# Mutating a nanobody against an eel Rieske protein

The starting design is a 118-residue nanobody that meets a Rieske domain-containing protein from Anguilla anguilla with all three CDR loops and some framework. Structures and outcomes here are computed, not measured, so real binding may differ.

Target: MSAEDKAEAPSSASPPPSSYFIGKKDEIIEAGRVTKLVNNREVLVLHHDGVFHAMDMRCYHSGGILFYGDIEEFNGRLCIVCPWHKYKITLAEGEGLYQSVDPKEKPPKPRWRSKGVKQRIHRAIEVDDDIFVEFNDTPGPIESDVYQTESFRARARAKLEKPPVNTTKK

Starting nanobody: QVQLVEYGGGSVQAGGYLRLSCVASGSIFKFYYMGWYRQAPGKERELVASIIVFTLTYYADSVKGRFTISRDNAKNTVYLQMNSLKPEDTAVYYCAAVDYEELDLKYWGQGTQVTVSS

In silico complex, binder last:
């Protein structure tokens, strides 16, 4: 991973000019998570153990819906697990975690490894009772980026906008 | 097994309002997508409004500003608030849904009639 990792979120009385309103703090805490299309990007904002996290909503692998992903800890790192293929994405960094086994090691032992940053993590900013998101502008590509375009959303939407032929299930 | 049932149809005068609901019964259902569709006599079924996940909404141009889609996960229900109704909104309205793990429109309701008279 490059040295361009995200800086620690500042404490601020007002949001940065380039940030976007997501919702009320207490409403997001009560719901646990929300997703919103802001500035042409689908973001997921979730609250876990007193911390707000923000990231690209579509998983870097095939665009799966992280909104329904479980929060679990792997190798001491807190992750969201994509429901489609169970890819494990660290909340703080956006790294893809996986296990590998050296077939020559006896006995075989799974070891945790990282694919590096695959999911773009954004900064959630609390101002009074409001939550904002400041987009991570680290130069790309980061693999989740391909699923955050209007072109991808239009193709996904087009599949669902066509009504099916009437069936006996109807 | 999930079943969808539409409620709230009826007859109203132009300029009136109706609120449709689509109730999912059975197991806990995680909507990836829910769409309200309508079919007028002699016409093809068309998408009216849709919601992806919780808050990502789309509306047909003919209903923007007049219709609002929303969901209530605690009740397994998705709503279509229809304001400023016009005679051209007359149709059978259907809800349809996609499970969060699939992308095909697999679950459909039976439909509810909406009639708007001038």
């Amino acid at each position: 991973m490059s040295a361009e990792d995200k800086a620690e979120a500042p404490s601020s009385a007002s949001p940065p000019p380039s940030s976007y309103f997501i919702g009320k703090k207490d409403e997001i805490i009560e719901a646990g998570r929300v997703t919103k299309l802001v500035n042409n990007r689908e973001v997921l904002v979730l609250h876990h153990d007193g911390v707000f996290h923000a990231m690209d909503m579509r998983c870097y692998h095939s665009g799966g819906i992280l909104f329904y992903g479980d929060i679990e800890e792997f190798n001491g790192r807190l992750c969201i697990v994509c429901p489609w293929h169970k890819y494990k994405i660290t909340l703080a960094e956006g790294e893809g975690l996986y296990q590998s086994v050296d077939p020559k090691e006896k006995p075989p032992k799974p070891r945790w490894r990282s694919k590096g940053v695959k999911q773009r993590i954004h900064r959630a900013i609390e101002v009074d009772d409001d939550i904002f998101v400041e987009f991570n502008d680290t130069p790309g590509p980061i693999e989740s980026d391909v699923y955050q375009t209007e072109s991808f959303r239009a193709r996904a939407r087009a599949k669902l906008e066509k009504p099916p032929v009437n069936t006996t299930k109807k | 097994q999930v079943q969808l049932v539409e409620y709230g149809g009826g007859s109203v005068q132009a300029g009136g309002y109706l609120r449709l609901s689509c109730v999912a019964s059975g197991s806990i259902f995680k909507f990836y997508y829910m769409g309200w569709y309508r079919q007028a006599p002699g016409k093809e079924r068309e998408l009216v409004a849709s919601i992806i996940v919780f808050t990502l909404t789309y509306y047909a141009d003919s209903v923007k500003g007049r219709f609002t889609i929303s969901r209530d996960n605690a009740k397994n229900t998705v709503y279509l608030q229809m304001n400023s109704l016009k005679p051209e909104d007359t149709a059978v309205y259907y809800c349809a849904a996609v499970d969060y793990e699939e992308l095909d429109l697999k679950y459909w309701g039976q439909g509810t009639q909406v009639t708007v008279s001038s």

CDR1 lies against target R58, I65 and Y68. CDR2 covers the strand residues T35, L37 and E42 and the helical F67 and R157. CDR3 reaches Y68, P83, W84 and L160, while the framework meets the target's C-terminal stretch. Numbering is sequential, not an antibody scheme, and all mutations are in the binder.

## Design 1

F31 in CDR1 hydrogen-bonds through its backbone to target Y68, and T55 in CDR2 bonds to target T35's backbone. Is F31→E/T55→N predicted to improve, impair or maintain binding?

Result: Likely impairs. No reliable pose emerges, so contacts cannot explain why. The start remains the working design.

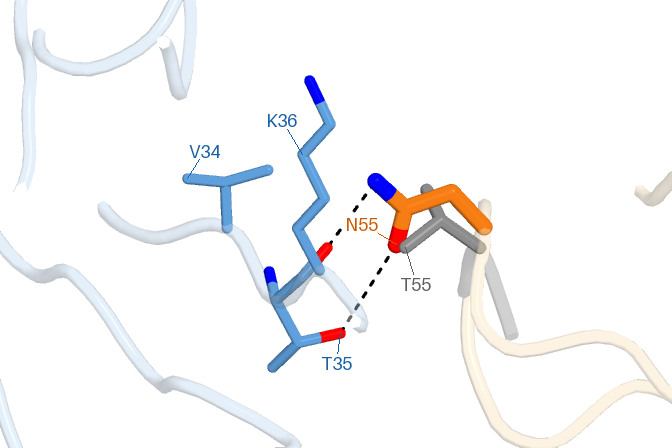
T55→N near target V34, T35 and K36, with the old side chain gray, the new orange and the target blue. These views use one predicted model apiece and draw its polar contacts as dashes; the description keeps to bonds found in a majority of the models.

## Design 2

Y58 in CDR2 rests on target R157, and L103 in CDR3 on target W84. Hypothetically, would Y58→F/L103→P make binding worse or better?

Result: Far better, as predicted, and this becomes the working design. Both contacts persist, but the pose shifts: binder F29 engages target F67 and Y68, replacing binder K30 and F31 at Y68. Proline may stiffen CDR3, though neither mutation can be credited alone.

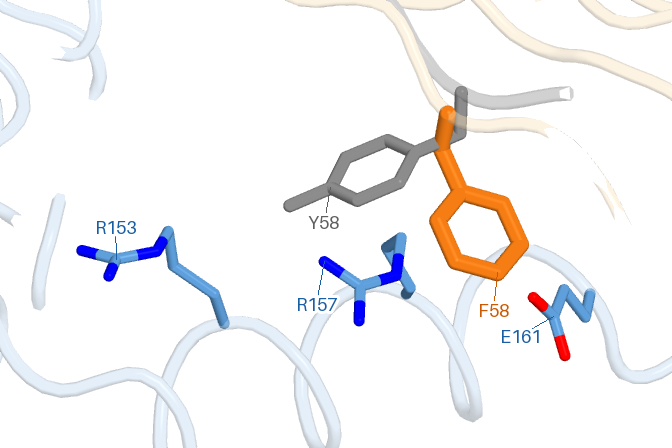
Y58→F with target R153, R157 and E161.

## Design 3

F58 touches target R157. Y100 in CDR3 lies against target Y68 and P83, its backbone bonding to W84. Is F58→W/Y100→F harmful or helpful?

Result: Harmful in the prediction, and not kept. Both new rings retain these contacts, while binder F29 loses its own. Either added bulk or the missing hydroxyl could be responsible.

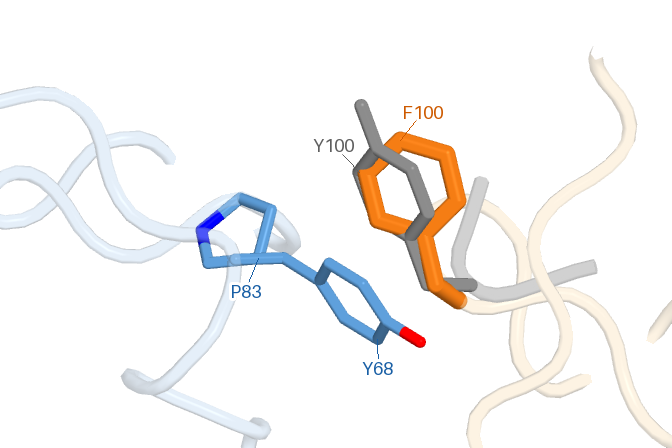
Y100→F with target Y68 and P83.

## Design 4

L56 in CDR2 sits on target T35, K36, L37 and E42. Which word fits the L56→I variant's predicted binding: stronger or weaker?

Result: Stronger, and it is carried forward. Isoleucine keeps those neighbors and adds target M57. Branching nearer the backbone probably fits this strand surface more closely.

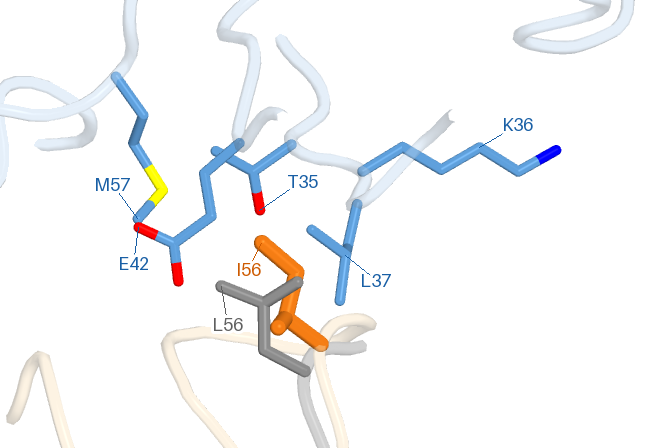
L56→I with target T35, K36, L37, E42 and M57.

## Design 5

K30 in CDR1 leans on target Y68, and S50 in CDR2 grazes target R157. Should K30→L/S50→A improve, impair or maintain modelled binding?

Result: Likely impairs, so it is dropped. L30 finds no lasting partner, and A50 only brushes target L160. The pose shifts and binder T55 loses its bond to target T35, a plausible cost.

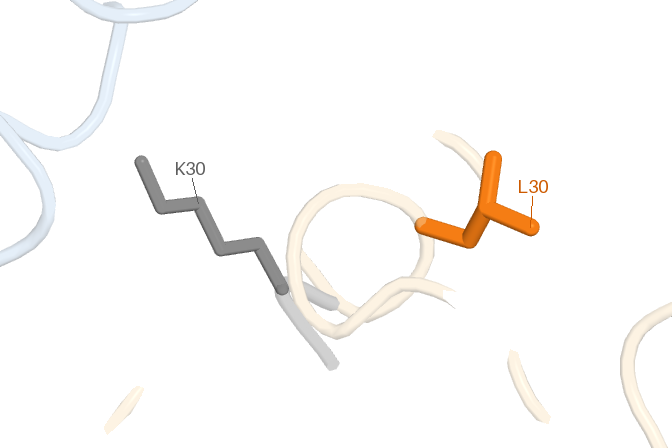
K30→L, with the old binder laid onto the new pose and no target residue close enough to draw.

## Design 6

F58 contacts target R157, and P103 target W84. Hypothetically, would F58→N/P103→V bind worse or better?

Result: Worse, by prediction, and not kept. Both contacts survive, but in a shifted pose binder K106 leaves target K159 and L160. Losing the ring or proline's rigidity may unsettle the fit.

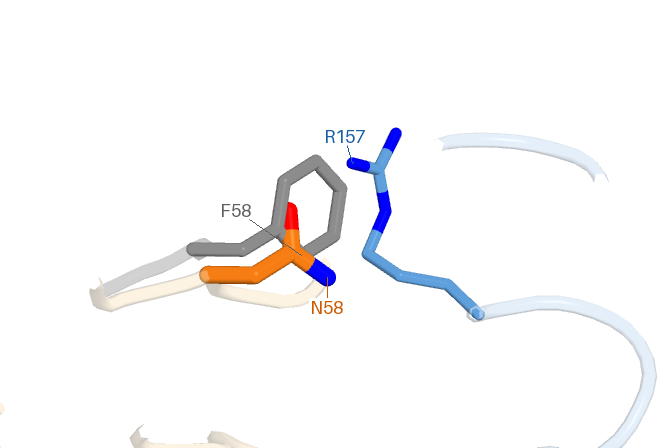
F58→N beside target R157.

## Design 7

In CDR3, P103 touches target W84, while Y107 has no consistent partner. Is P103→S/Y107→W predicted to be harmful or helpful?

Result: Neither, apparently, and the working design stands. Serine still meets W84, and W107 remains unengaged, suggesting that proline is not essential here.

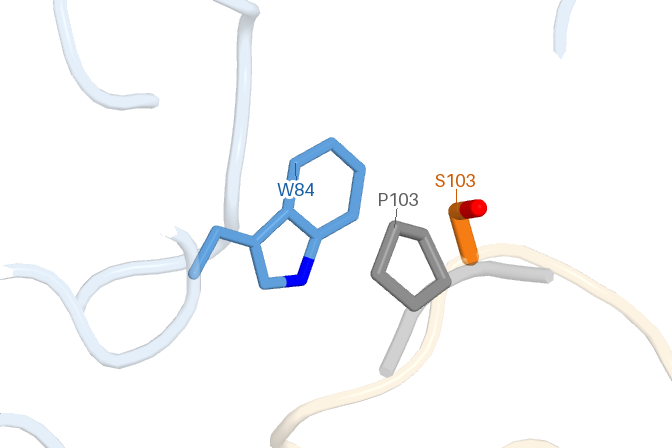
P103→S beside target W84.

## Design 8

Y33 in CDR1 covers target L160, and Y100 spans target Y68 and P83. Is Y33→Q/Y100→M expected to give stronger or weaker binding?

Result: Much weaker, and it is discarded. Q33 still reaches L160, and M100 keeps Y68 and the backbone bond to target W84 but loses P83. Flexible chains may replace flat rings poorly at either site.

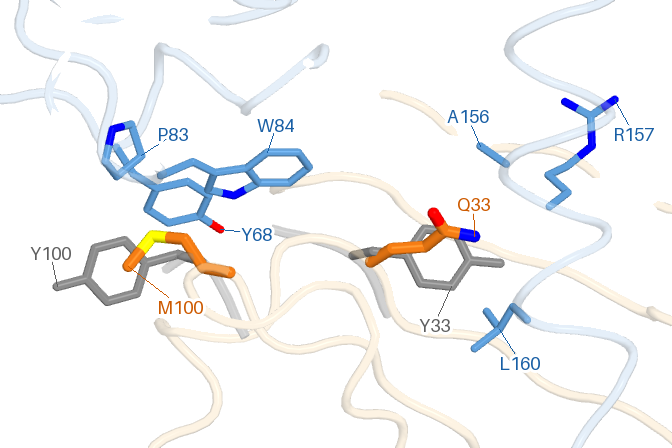
Y33→Q/Y100→M with target Y68, P83, W84, A156, R157 and L160.

## Design 9

F58 lies along target R157, and Y100 against target Y68 and P83. Is F58→Q/Y100→S predicted to improve, impair or maintain binding?

Result: Likely impairs, greatly, and it is dropped. Q58 gains hydrogen bonds to target E150 and R157, but S100 loses P83 and binder I56 loses target M57. The polar gains seem unable to repay the lost packing.

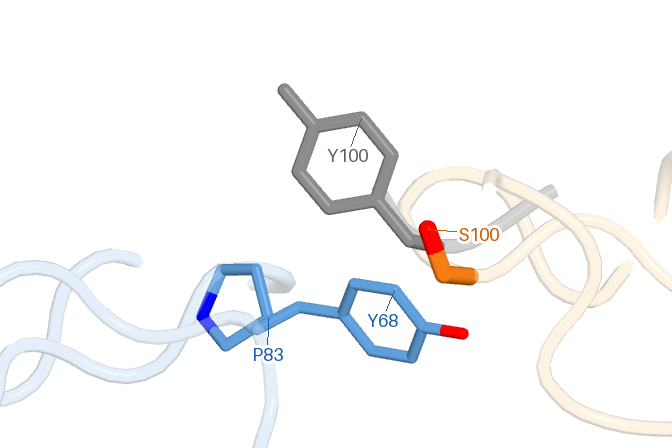
Y100→S with target Y68 and P83.

## Design 10

Y32 in CDR1 touches target I65 and W84. Hypothetically, would Y32→M make binding worse or better?

Result: Worse, as computed, so tyrosine stays. Methionine keeps I65 and trades W84 for target Y68, while binder K106 loses its bond to target K159. Holding this flexible side chain in place may carry a cost.

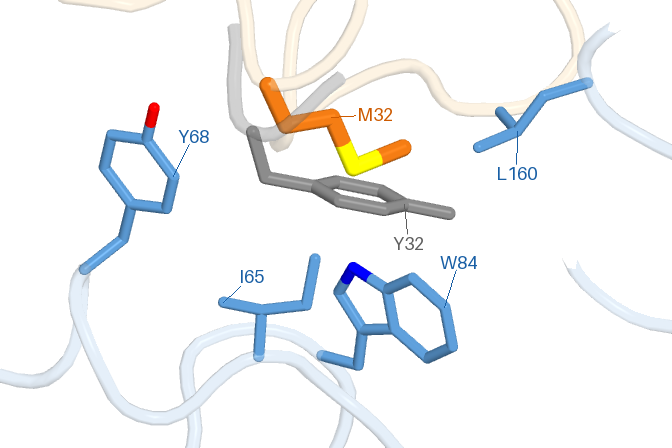
Y32→M with target I65, Y68, W84 and L160.

## Design 11

In CDR3, E101 forms a salt bridge with target K86. Binder K106 bonds to target K159's backbone and touches L160 and P164. Is E101→R/K106→L predicted to be harmful or helpful?

Result: Helpful, apparently, giving a new working design. R101 has no stable partner, and L106 keeps only L160. Binder F29 regains target F67, and binder L47 regains target E161. Leucine may suit nonpolar L160 better than lysine does, but the mutations' effects cannot be separated.

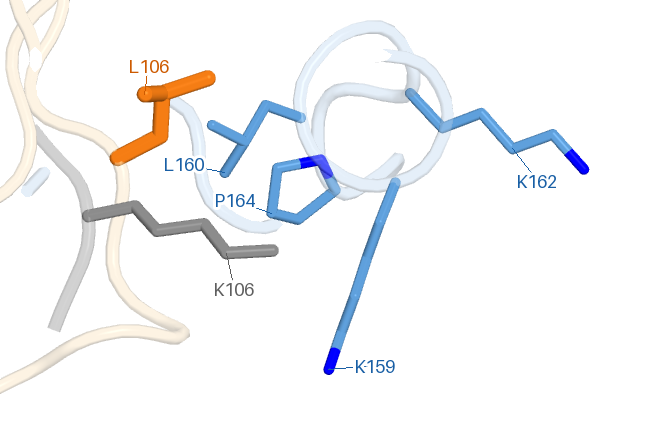
K106→L with target K159, L160, K162 and P164.

## Design 12

R101 makes no sustained target contact. Which describes predicted binding with R101→K: stronger or weaker?

Result: Neither; about equal, so arginine stays. Lysine just brushes target P83, and binder K30 replaces F29 at target Y68. One positive side chain seems as good as another here.

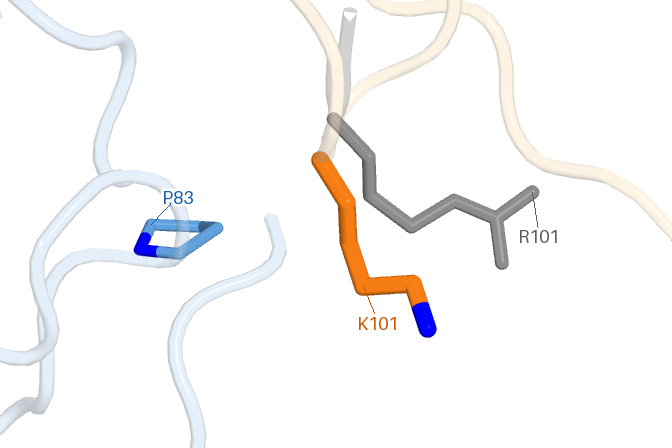
R101→K beside target P83.

## Design 13

K30 grazes target Y68, and F58 rests on target R157. Should K30→I/F58→L improve, impair or maintain modelled binding?

Result: Likely impairs, severely, and it is discarded. The binder's placement is too uncertain to supply a structural reason.

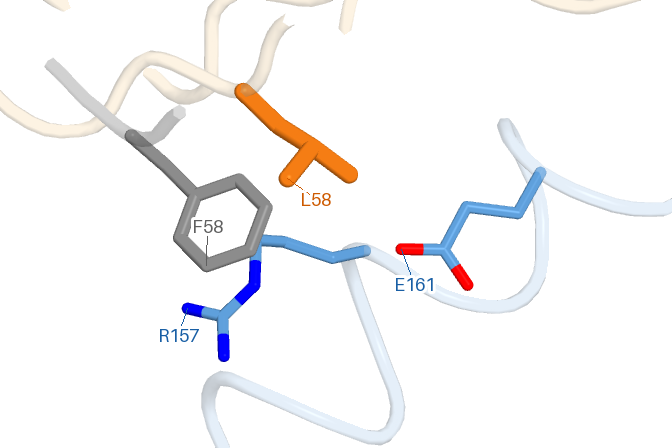
F58→L with target R157 and E161.

## Design 14

Y32 now contacts target I65 and Y68, and V98 in CDR3 touches target L160. Hypothetically, would Y32→F/V98→L bind worse or better?

Result: Neither better nor worse in the prediction, and the working design stands. Both residues keep their partners, suggesting that the hydroxyl at 32 is dispensable and that 98 has room for leucine.

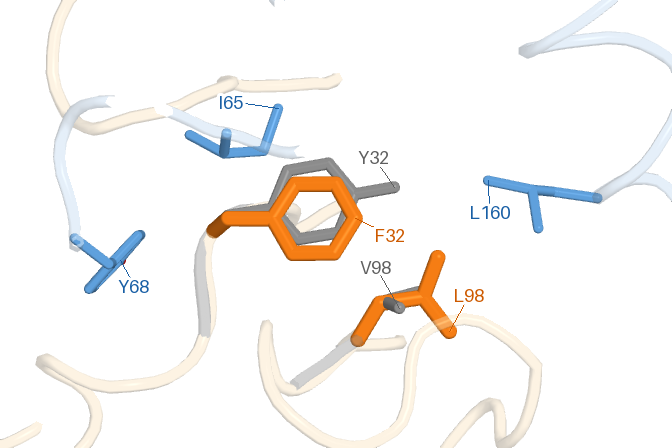
Y32→F/V98→L with target I65, Y68 and L160.

## Design 15

Y32 lies against target I65 and Y68. Is Y32→V expected to be harmful or helpful?

Result: Neither, apparently, and tyrosine remains. Valine reaches both partners, so losing the ring is unlikely by itself to explain methionine's earlier setback.

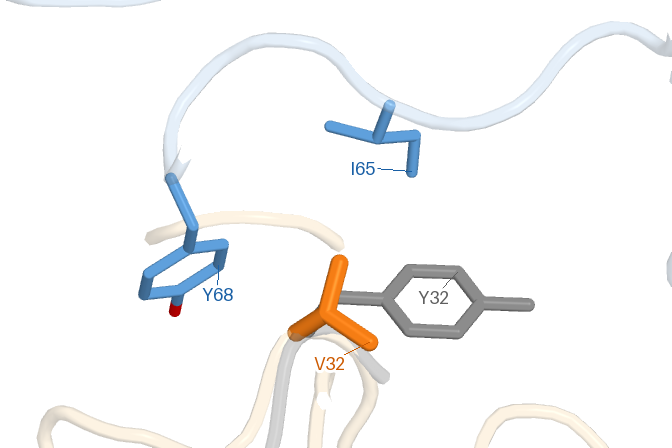
Y32→V with target I65 and Y68.

## Design 16

In CDR2, F54 meets target F67, and F58 target R157. Is predicted binding with F54→I/F58→L stronger or weaker?

Result: Much weaker, and it is dropped. Both contacts remain, but binder V53 loses its backbone bond to target T35, and binder L47 leaves R157. The rings may seat CDR2 better than branched chains do.

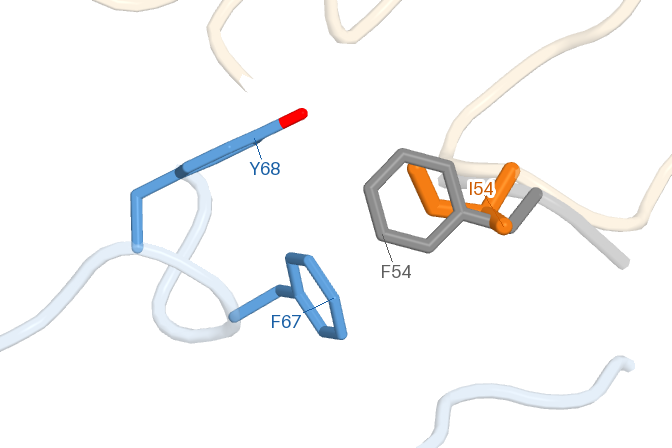
F54→I with target F67 and Y68.

## Design 17

Y32 touches target I65 and Y68, and T55 hydrogen-bonds to target T35. Is Y32→L/T55→N predicted to improve, impair or maintain binding?

Result: Likely impairs, by a wide margin, and it is not kept. Both residues hold their contacts, though binder F29 loses target F67 and Y68. T55→N also appears in design 1, which makes it a suspect, but it is never tested alone.

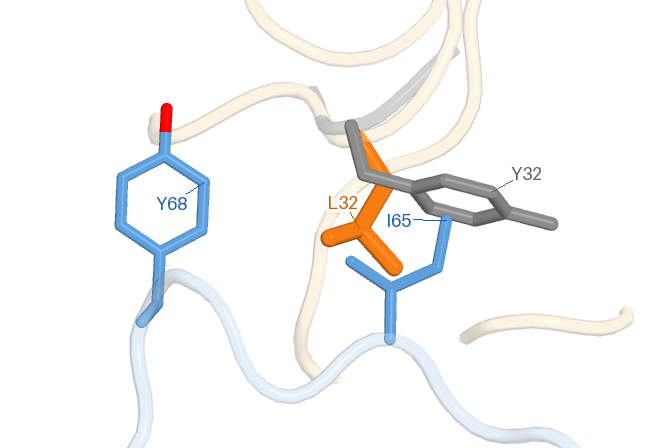
Y32→L with target I65 and Y68.

## Design 18

F54 sits against target F67, and Y100 against target Y68 and P83. Hypothetically, would F54→I/Y100→G bind worse or better?

Result: Worse, as modelled, and it is dropped. I54 disengages, and G100 keeps only its backbone bond to target W84. New hydrogen bonds to Y68 from binder F31, Y32 and R101 may partly offset the lost packing.

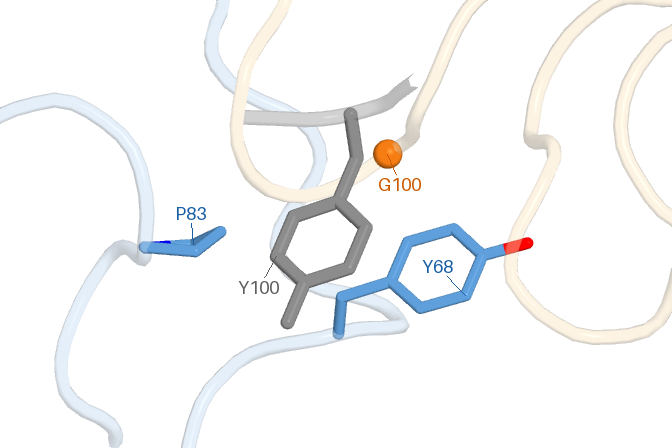
Y100→G with target Y68 and P83.

## What does this target want from a binder?

Design 11 is the best overall. It carries L56→I/Y58→F/E101→R/L103→P/K106→L and is predicted to bind far better than the start, with a confidently modelled interface.

Final nanobody: QVQLVEYGGGSVQAGGYLRLSCVASGSIFKFYYMGWYRQAPGKERELVASIIVFTITFYADSVKGRFTISRDNAKNTVYLQMNSLKPEDTAVYYCAAVDYREPDLLYWGQGTQVTVSS

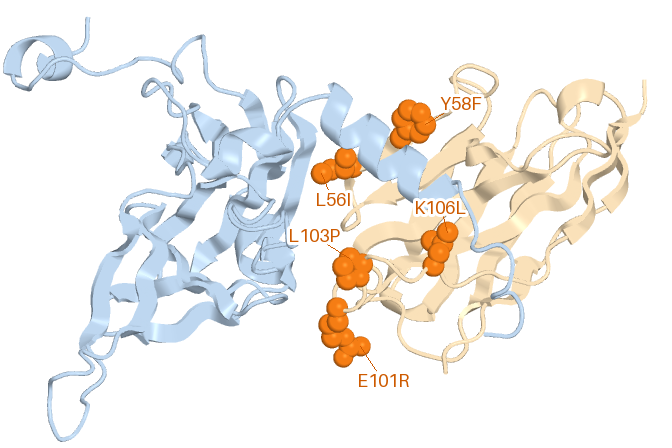
The final complex, with the target pale blue, the binder pale orange and side chains that differ from the start as orange spheres.

The predictions favor aromatic rings across the interface: binder F29 and F54 on target F67, binder F58 on target R157, binder Y33 on target L160, and binder Y100 on target Y68 and P83. Along the target's strands, they favor isoleucine at 56, with binder V53 and T55 hydrogen-bonding to target T35. In CDR3, the preferred design sets P103 against target W84, V98 and L106 against target L160, and D104 in a salt bridge with target K159.

There is latitude at binder position 32 for tyrosine, phenylalanine or valine, at 101 for arginine or lysine, and apparently at 103 for serine. The predictions discourage methionine at 32, asparagine at 55, and replacing Y33, F54, F58 or Y100, although all but the first warning rest on paired mutations. Overall, they appear to reward close packing more than extra polar contacts.